Designing a nanobody against an archaeal formylmethanofuran dehydrogenase subunit E family protein

An aspartate on a helix of the target accepts hydrogen bonds from the nanobody's CDR2 loop, amid a mix of charged and nonpolar side chains. The target is an archaeal protein of the formylmethanofuran dehydrogenase subunit E family, possibly just one domain of it. All structures and outcomes here are computed, not measured by experiment.

Target sequence: MIELPEDLQILKRFHGHLGPYVVVGYKMGKIGRQKINGKVSAIVRTGTRRPLSCIIDGIQFSSSCTLGKGNISIVDDGKACATFTGSGLIIDVMLRDEIKKLIDSTMSSDTEEKIALDLFHKDDDELFIVREIESTTSG

Starting nanobody: QVQLQESGGGLVQPGGSLRLSCAASGSISSALFMGWYRQPPGKQREWVATILSSGSTIYADSVKGRFAISRDNAKNTVYLQMNDLKPEDTAVYYCNAFSVRGDSWGQGTQVTVSS

In silico complex, binder last:
Amino acid sequence: MIELPEDLQILKRFHGHLGPYVVVGYKMGKIGRQKINGKVSAIVRTGTRRPLSCIIDGIQFSSSCTLGKGNISIVDDGKACATFTGSGLIIDVMLRDEIKKLIDSTMSSDTEEKIALDLFHKDDDELFIVREIESTTSG
Amino acid sequence: QVQLQESGGGLVQPGGSLRLSCAASGSISSALFMGWYRQPPGKQREWVATILSSGSTIYADSVKGRFAISRDNAKNTVYLQMNDLKPEDTAVYYCNAFSVRGDSWGQGTQVTVSS
């Protein structure tokens, strides 16, 4: 079997398992981190109900926006999306509805890791809609 | 957007086998995921099997070990081999494909397992 990528091995230990939504969050946080130079803050719109809330852990891991540092906040909208801000930029990252439907209809304890690995290896534009906006106010 | 057409349904005795086919009107290599769902009489549609873009296969617990999903990109076709069929497998079976342009569903094919 193919060995897990190093980051996913560490993510799995941090989160306690490797499911689709923690990988979704991992990829979202990487997008935000890569597009914004300097300090980043995140608003994650998932709420705190599993399994969708597992996105939060993935974002914390990859973006270094964490509760302990106070640069992440959670909004109980039940949406698979996050907003990253910093350096005069606003980056909205939203999981495509079709991907969310697949996850929600097929995920189980037996399938979750296979789905997670498949999502990890997909291109970002296959999974997400990303909007990049320059902030003209308090950047 | 891919158009999908199922075939291979029918009446079969318990313990029997059927092979469902799902012919696509476009290249299935462009689909992100392809799978099978079913709707038993009087119940909501439920997931059966998916072939992921990596080629890995995942199955609902109720069919694991009895059903096998596969795809043939050259024939633009996805298959569901159903073995050791049981009365609870009776349903309309739907082929499904997800792409960045949306999901596509077939018209459905009836599978009836009766003693």

Numbering runs sequentially along each chain, without an antibody scheme, which makes that aspartate Asp118. Each variant carries one replacement in the binder and is compared with the working design, the best so far.

1. Binder Leu52, in CDR2, rests against target Lys114 and Asp118. How would you characterise the binding outcome of L52H? Prediction: impaired binding. The variant has no reliable pose, so its contacts are unknown. A polar ring may be a poor substitute for leucine against the hydrocarbon portions of these charged side chains. Leu52 stays.

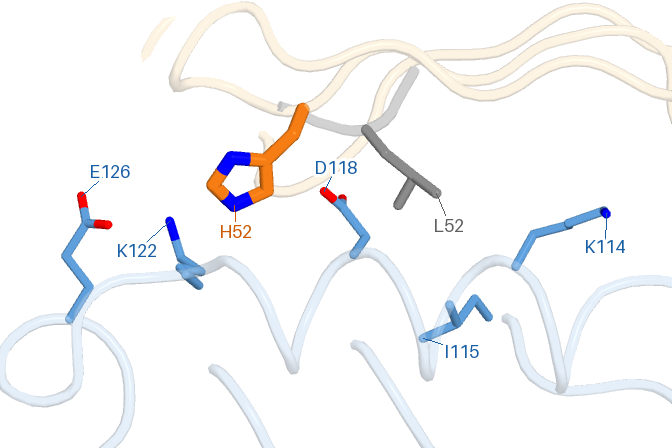
L52H near target Lys114, Asp118 and Lys122, with the old side chain gray, the new one orange and target residues blue. Throughout, dashed lines are the polar contacts of just the one model drawn; the text follows the consensus of the predictions, so the two can differ.

2. Binder Val100, in CDR3, touches target Glu126. Suppose V100K were present: would the nanobody become a poorer binder? Prediction: no, a better one. Lys100 keeps the Glu126 contact and adds a salt bridge to target Asp125. A long, positive side chain probably suits this acidic pair, and V100K enters the working design.

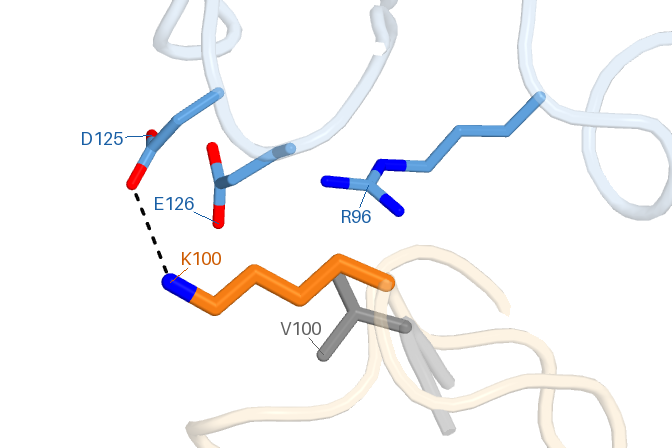
V100K with target Arg96, Asp125 and Glu126.

3. Binder Phe33, in CDR1, lies against target Leu102 and Lys122. Is the F33L variant worth pursuing for binding? Prediction: no, it binds far worse. The complex cannot be modelled with confidence, leaving no contacts to explain the loss. Both side chains are hydrophobic, so the trouble may be leucine's branched shape. Phe33 is kept.

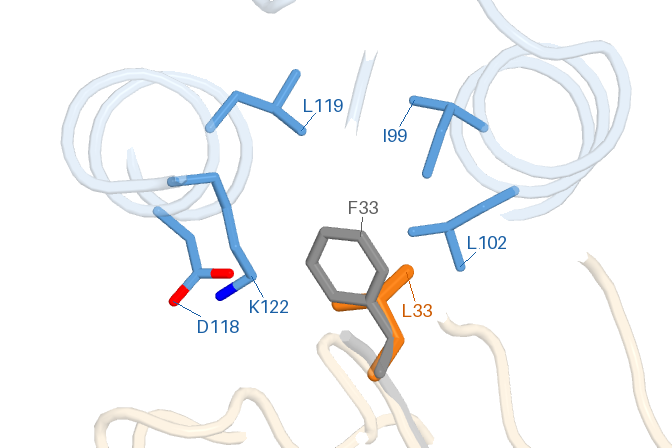
F33L laid onto the earlier design's pose, near target Ile99, Leu102 and Lys122.

4. Binder Ser56, in CDR2, has no lasting contact with the target. What does S56H do to binding? Prediction: it greatly impairs it. No dependable pose emerges, and lost contacts cannot account for that. The larger ring might crowd the interface or disturb the loop's shape. Ser56 remains.

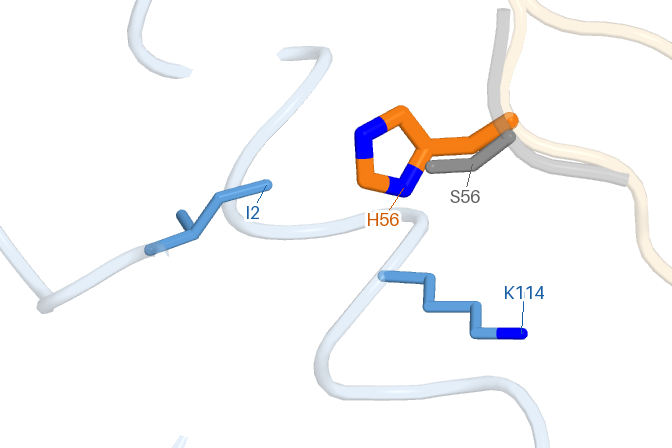
S56H laid onto the earlier design's pose, with target Ile2 and Lys114.

5. Binder Asp103, in CDR3, sits against target Glu98. With D103E present, would binding be poorer? Prediction: no, it would be better. Glu103 forms a salt bridge with target Lys101 in place of the Glu98 contact. The extra methylene probably lets the same negative charge reach a complementary partner. D103E is carried forward.

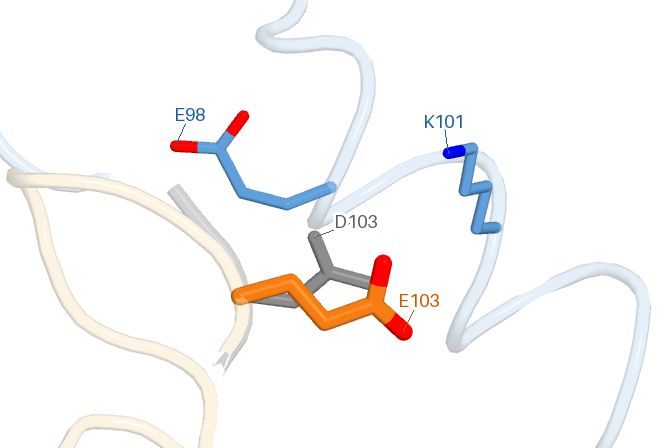
D103E with target Glu98 and Lys101.

6. Binder Ile58, in CDR2, nestles against target Thr111, Lys114 and Ile115. Is I58V worth pursuing? Prediction: no, it binds worse. Val58 still meets Thr111 and Lys114 but no longer reaches Ile115. Removing a single carbon seems to leave this nonpolar patch underfilled, and Ile58 stays.

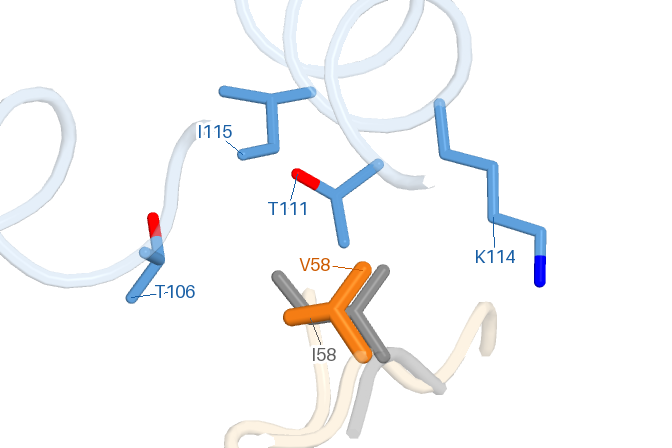
I58V with target Thr106, Thr111, Lys114 and Ile115.

7. Binder Ser54, in CDR2, hydrogen-bonds to target Asp118 through both backbone and side chain. How would you describe the effect of S54N? Prediction: essentially unchanged binding. Asn54 keeps the backbone bond, while its side chain simply leans on Asp118. The serine hydroxyl therefore looks dispensable, but with nothing gained, the working design keeps Ser54.

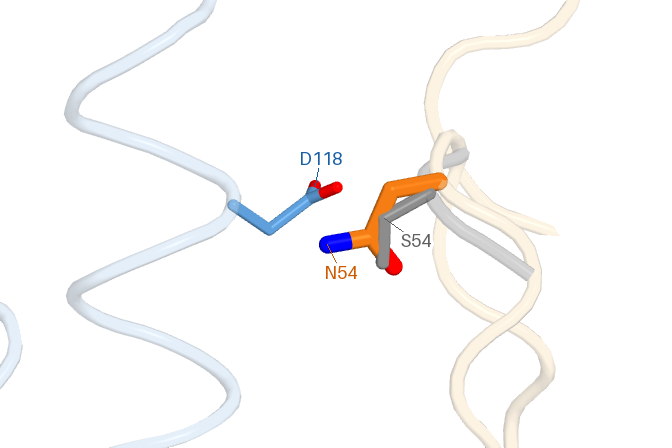
S54N beside target Asp118.

8. Binder Ile58 still contacts target Thr111, Lys114 and Ile115. Suppose I58R were present: would this be a poorer binder? Prediction: yes, a much poorer one. The variant finds no convincing pose. A long, positive side chain plausibly fits badly on a largely nonpolar patch beside Lys114. Taken with the valine result, this suggests that both size and hydrophobicity matter, and Ile58 is retained.

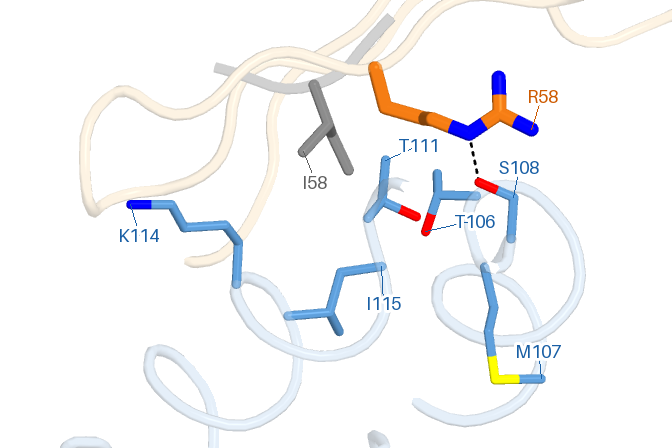
I58R with target Thr106, Thr111, Lys114 and Ile115.

9. Binder Phe98, in CDR3, presses against the target's Glu98. Is F98V worth pursuing for binding? Prediction: yes, it binds better. Val98 touches target Glu98 and Leu102. Elsewhere, binder Leu32 gains contact with target Ile99, and binder Lys100 with target Arg96. The smaller side chain may let the neighbouring loops settle closer to the target. F98V joins the working design.

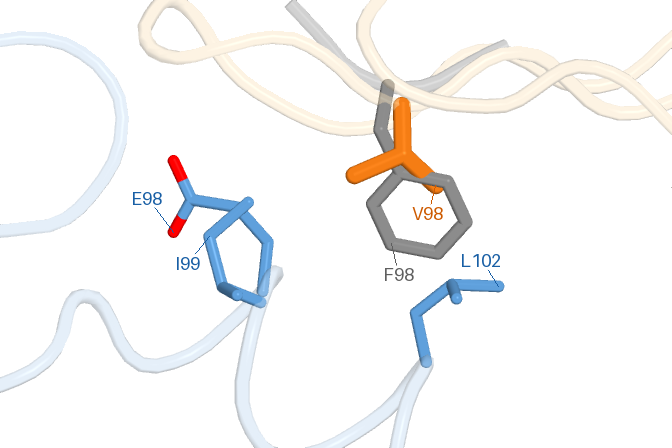
F98V with target Glu98, Ile99 and Leu102.

10. Binder Ser53, in CDR2, hydrogen-bonds to target Asp118 and Lys122 through its side chain, and to Asp118 through its backbone. What is the binding outcome of S53M? Prediction: severely impaired binding. Met53 only grazes those residues. Binder Leu32 also loses target Ile99, and binder Glu103 loses its bridge to target Lys101. Methionine lacks the hydroxyl, and its bulk probably shifts the wider interface. Ser53 stays.

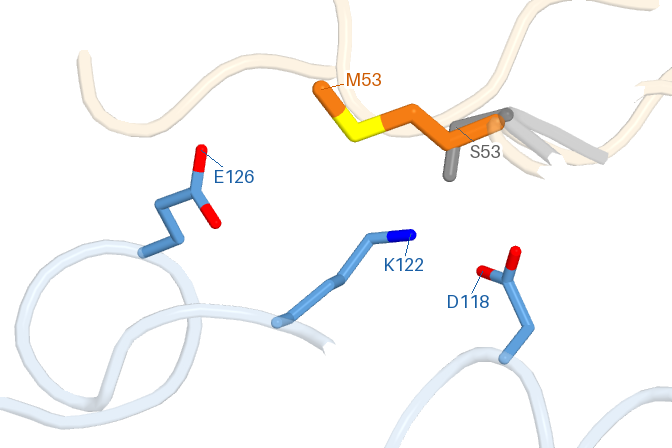
S53M with target Asp118, Lys122 and Glu126.

11. Binder Lys100 now lies against target Arg96 and Glu126 and forms a salt bridge with Asp125. Would K100E make the nanobody a poorer binder? Prediction: yes, far poorer. Glu100 makes only glancing contact with target Arg96, Glu98, Asp125 and Glu126. Again, binder Leu32 parts from target Ile99, and binder Glu103 from target Lys101. Repulsion from the nearby acids is the likely cause, and Lys100 is kept.

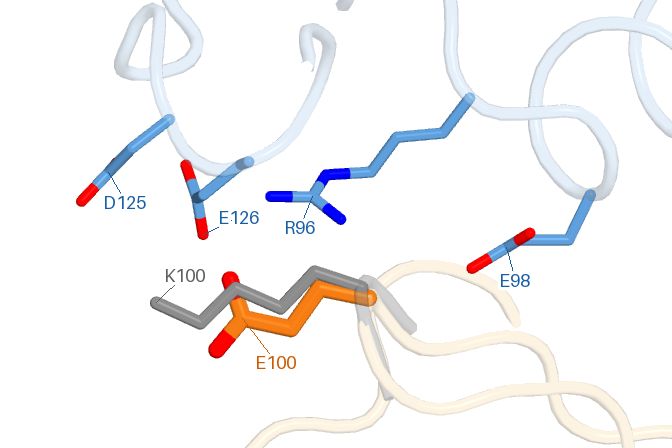
K100E with target Arg96, Glu98, Asp125 and Glu126.

12. Binder Lys100 has the same partners, target Arg96, Asp125 and Glu126. Is K100V, a return to the starting residue, worth pursuing? Prediction: no, it binds worse. Val100 retains only Glu126, and binder Leu32 loses target Ile99. The predicted order here is positive, then neutral, then negative, which fits a preference set by the target's acids. Lys100 remains.

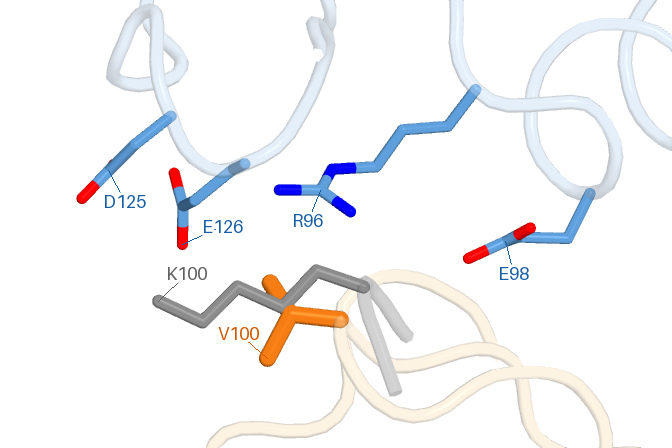
K100V with target Arg96, Glu98, Asp125 and Glu126.

13. In the current working design, binder Phe33 rests on target Ile99 and Leu102. How would you characterise the outcome of F33W? Prediction: about the same binding. Trp33 keeps both partners, reaches target Leu119 and Lys122, and hydrogen-bonds to Asp118. Binder Ala31 gains a backbone hydrogen bond to target Lys122, but binder Leu32 loses target Ile99, Lys122 and Glu126. The gains and losses appear to cancel, so Phe33 is left in place.

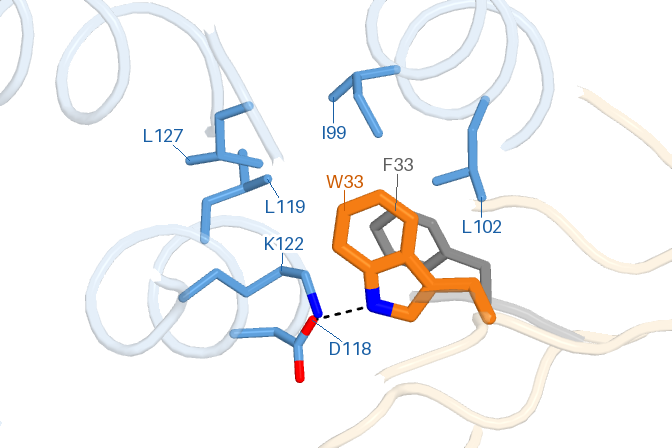
F33W with target Ile99, Leu102, Asp118, Leu119 and Lys122.

14. Binder Phe33 still touches target Ile99 and Leu102. Suppose F33A were present: would binding suffer? Prediction: no, it would improve. Ala33 touches only Leu102, and binder Ser53 loses its backbone hydrogen bond to target Asp118, so the contacts do not explain the gain. Perhaps a methyl group fits easily where larger side chains need a particular shape. F33A is carried forward.

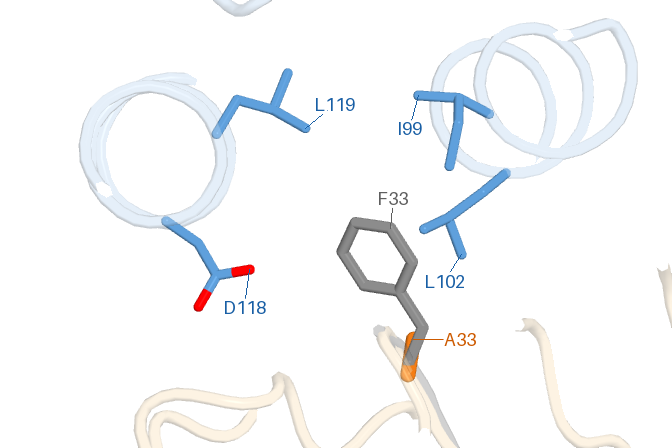
F33A with target Ile99, Leu102, Asp118 and Leu119.

15. Binder Ser54 still bonds to target Asp118 through backbone and side chain. Is S54D worth pursuing? Prediction: not for binding, which is about unchanged. Asp54 loses the side-chain bond and puts a negative charge against Asp118, yet the backbone bond survives. As with asparagine, that bond seems to matter more than the side chain. Ser54 stays.

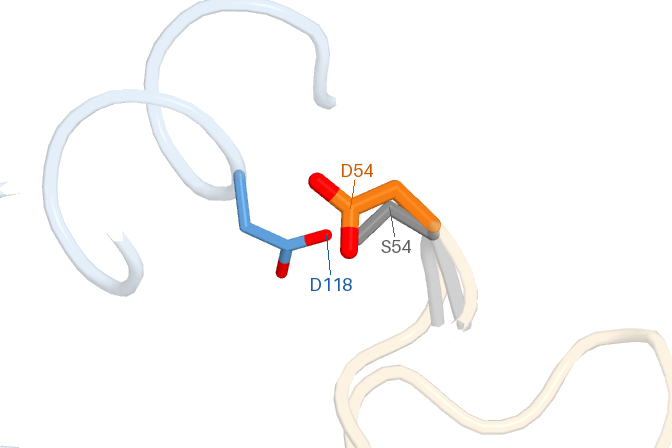
S54D beside target Asp118.

16. Binder Leu52 continues to rest against target Lys114 and Asp118. What does L52N do to binding? Prediction: it greatly impairs it. No trustworthy pose is found. Asparagine is close to leucine in shape but polar, so this result and the histidine one suggest that the position needs nonpolar packing, even between charged neighbours. Leu52 is retained.

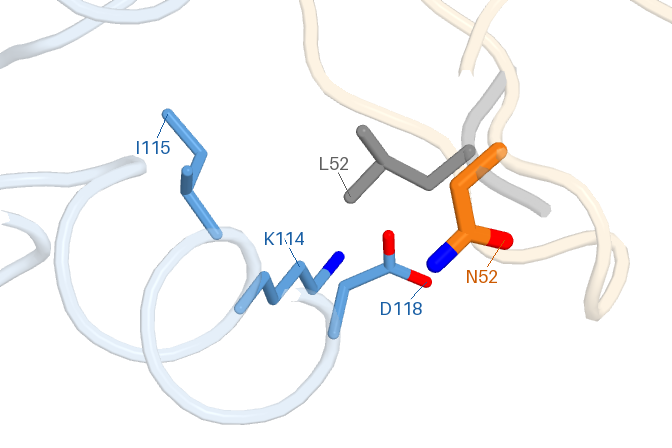
L52N laid onto the earlier design's pose, with target Lys114, Ile115 and Asp118.

17. Binder Ala33 touches target Leu102. With A33L present, would the nanobody be a poorer binder? Prediction: yes, a far poorer one. As before with leucine here, the pose is too uncertain to yield contacts. Size alone cannot be the reason, since the larger phenylalanine and tryptophan are accommodated. Leucine's branching may clash where a flat ring or a methyl group fits. Ala33 stays.

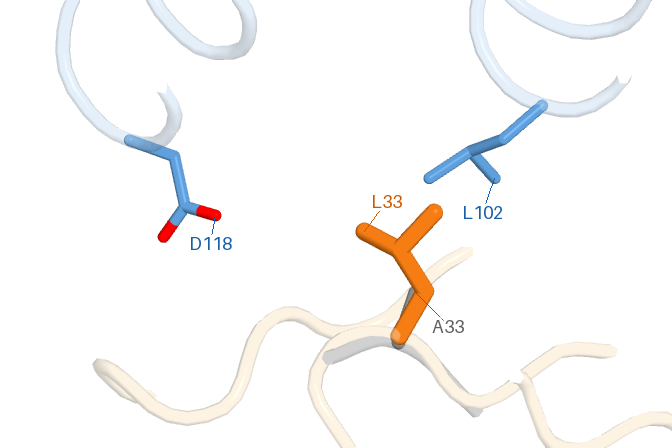
A33L laid onto the earlier design's pose, with target Leu102 and Asp118.

The best design overall is F33A+F98V+V100K+D103E. It is predicted to bind far better than the starting nanobody, with a confidently modelled interface.

Final nanobody: QVQLQESGGGLVQPGGSLRLSCAASGSISSALAMGWYRQPPGKQREWVATILSSGSTIYADSVKGRFAISRDNAKNTVYLQMNDLKPEDTAVYYCNAVSKRGESWGQGTQVTVSS

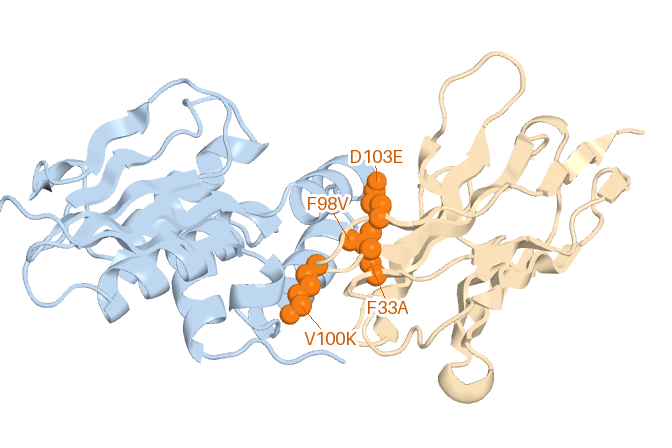
The whole final complex, with the target pale blue, the binder pale orange and the side chains that differ from the start as orange spheres.

Against this target, the predictions favor a CDR2 that combines hydrogen bonding with nonpolar packing. Binder Ser53 supplies a small hydroxyl side chain for target Asp118 and Lys122. Binder Leu52 lies along target Lys114 and Asp118, and binder Ile58 covers target Thr106, Thr111, Lys114 and Ile115. Binder position 54 accepts serine, asparagine or aspartate, each keeping the backbone bond to target Asp118.

In CDR3, they favor complementary charges with enough reach: lysine at binder position 100 for target Asp125, and glutamate at 103 for target Lys101. They also prefer alanine at binder position 33 and valine at 98 to the original phenylalanines. Other modelled contacts go untested by replacement, including binder Leu32 with target Ile99, Tyr37 with target Ser105, Trp47 with target Thr106, and Lys64 with target Asp110.

On the binder, the predictions argue against leucine at 33, polar side chains at 52, methionine at 53, histidine at 56, a shorter or positively charged side chain at 58, and losing or, above all, reversing the positive charge at 100.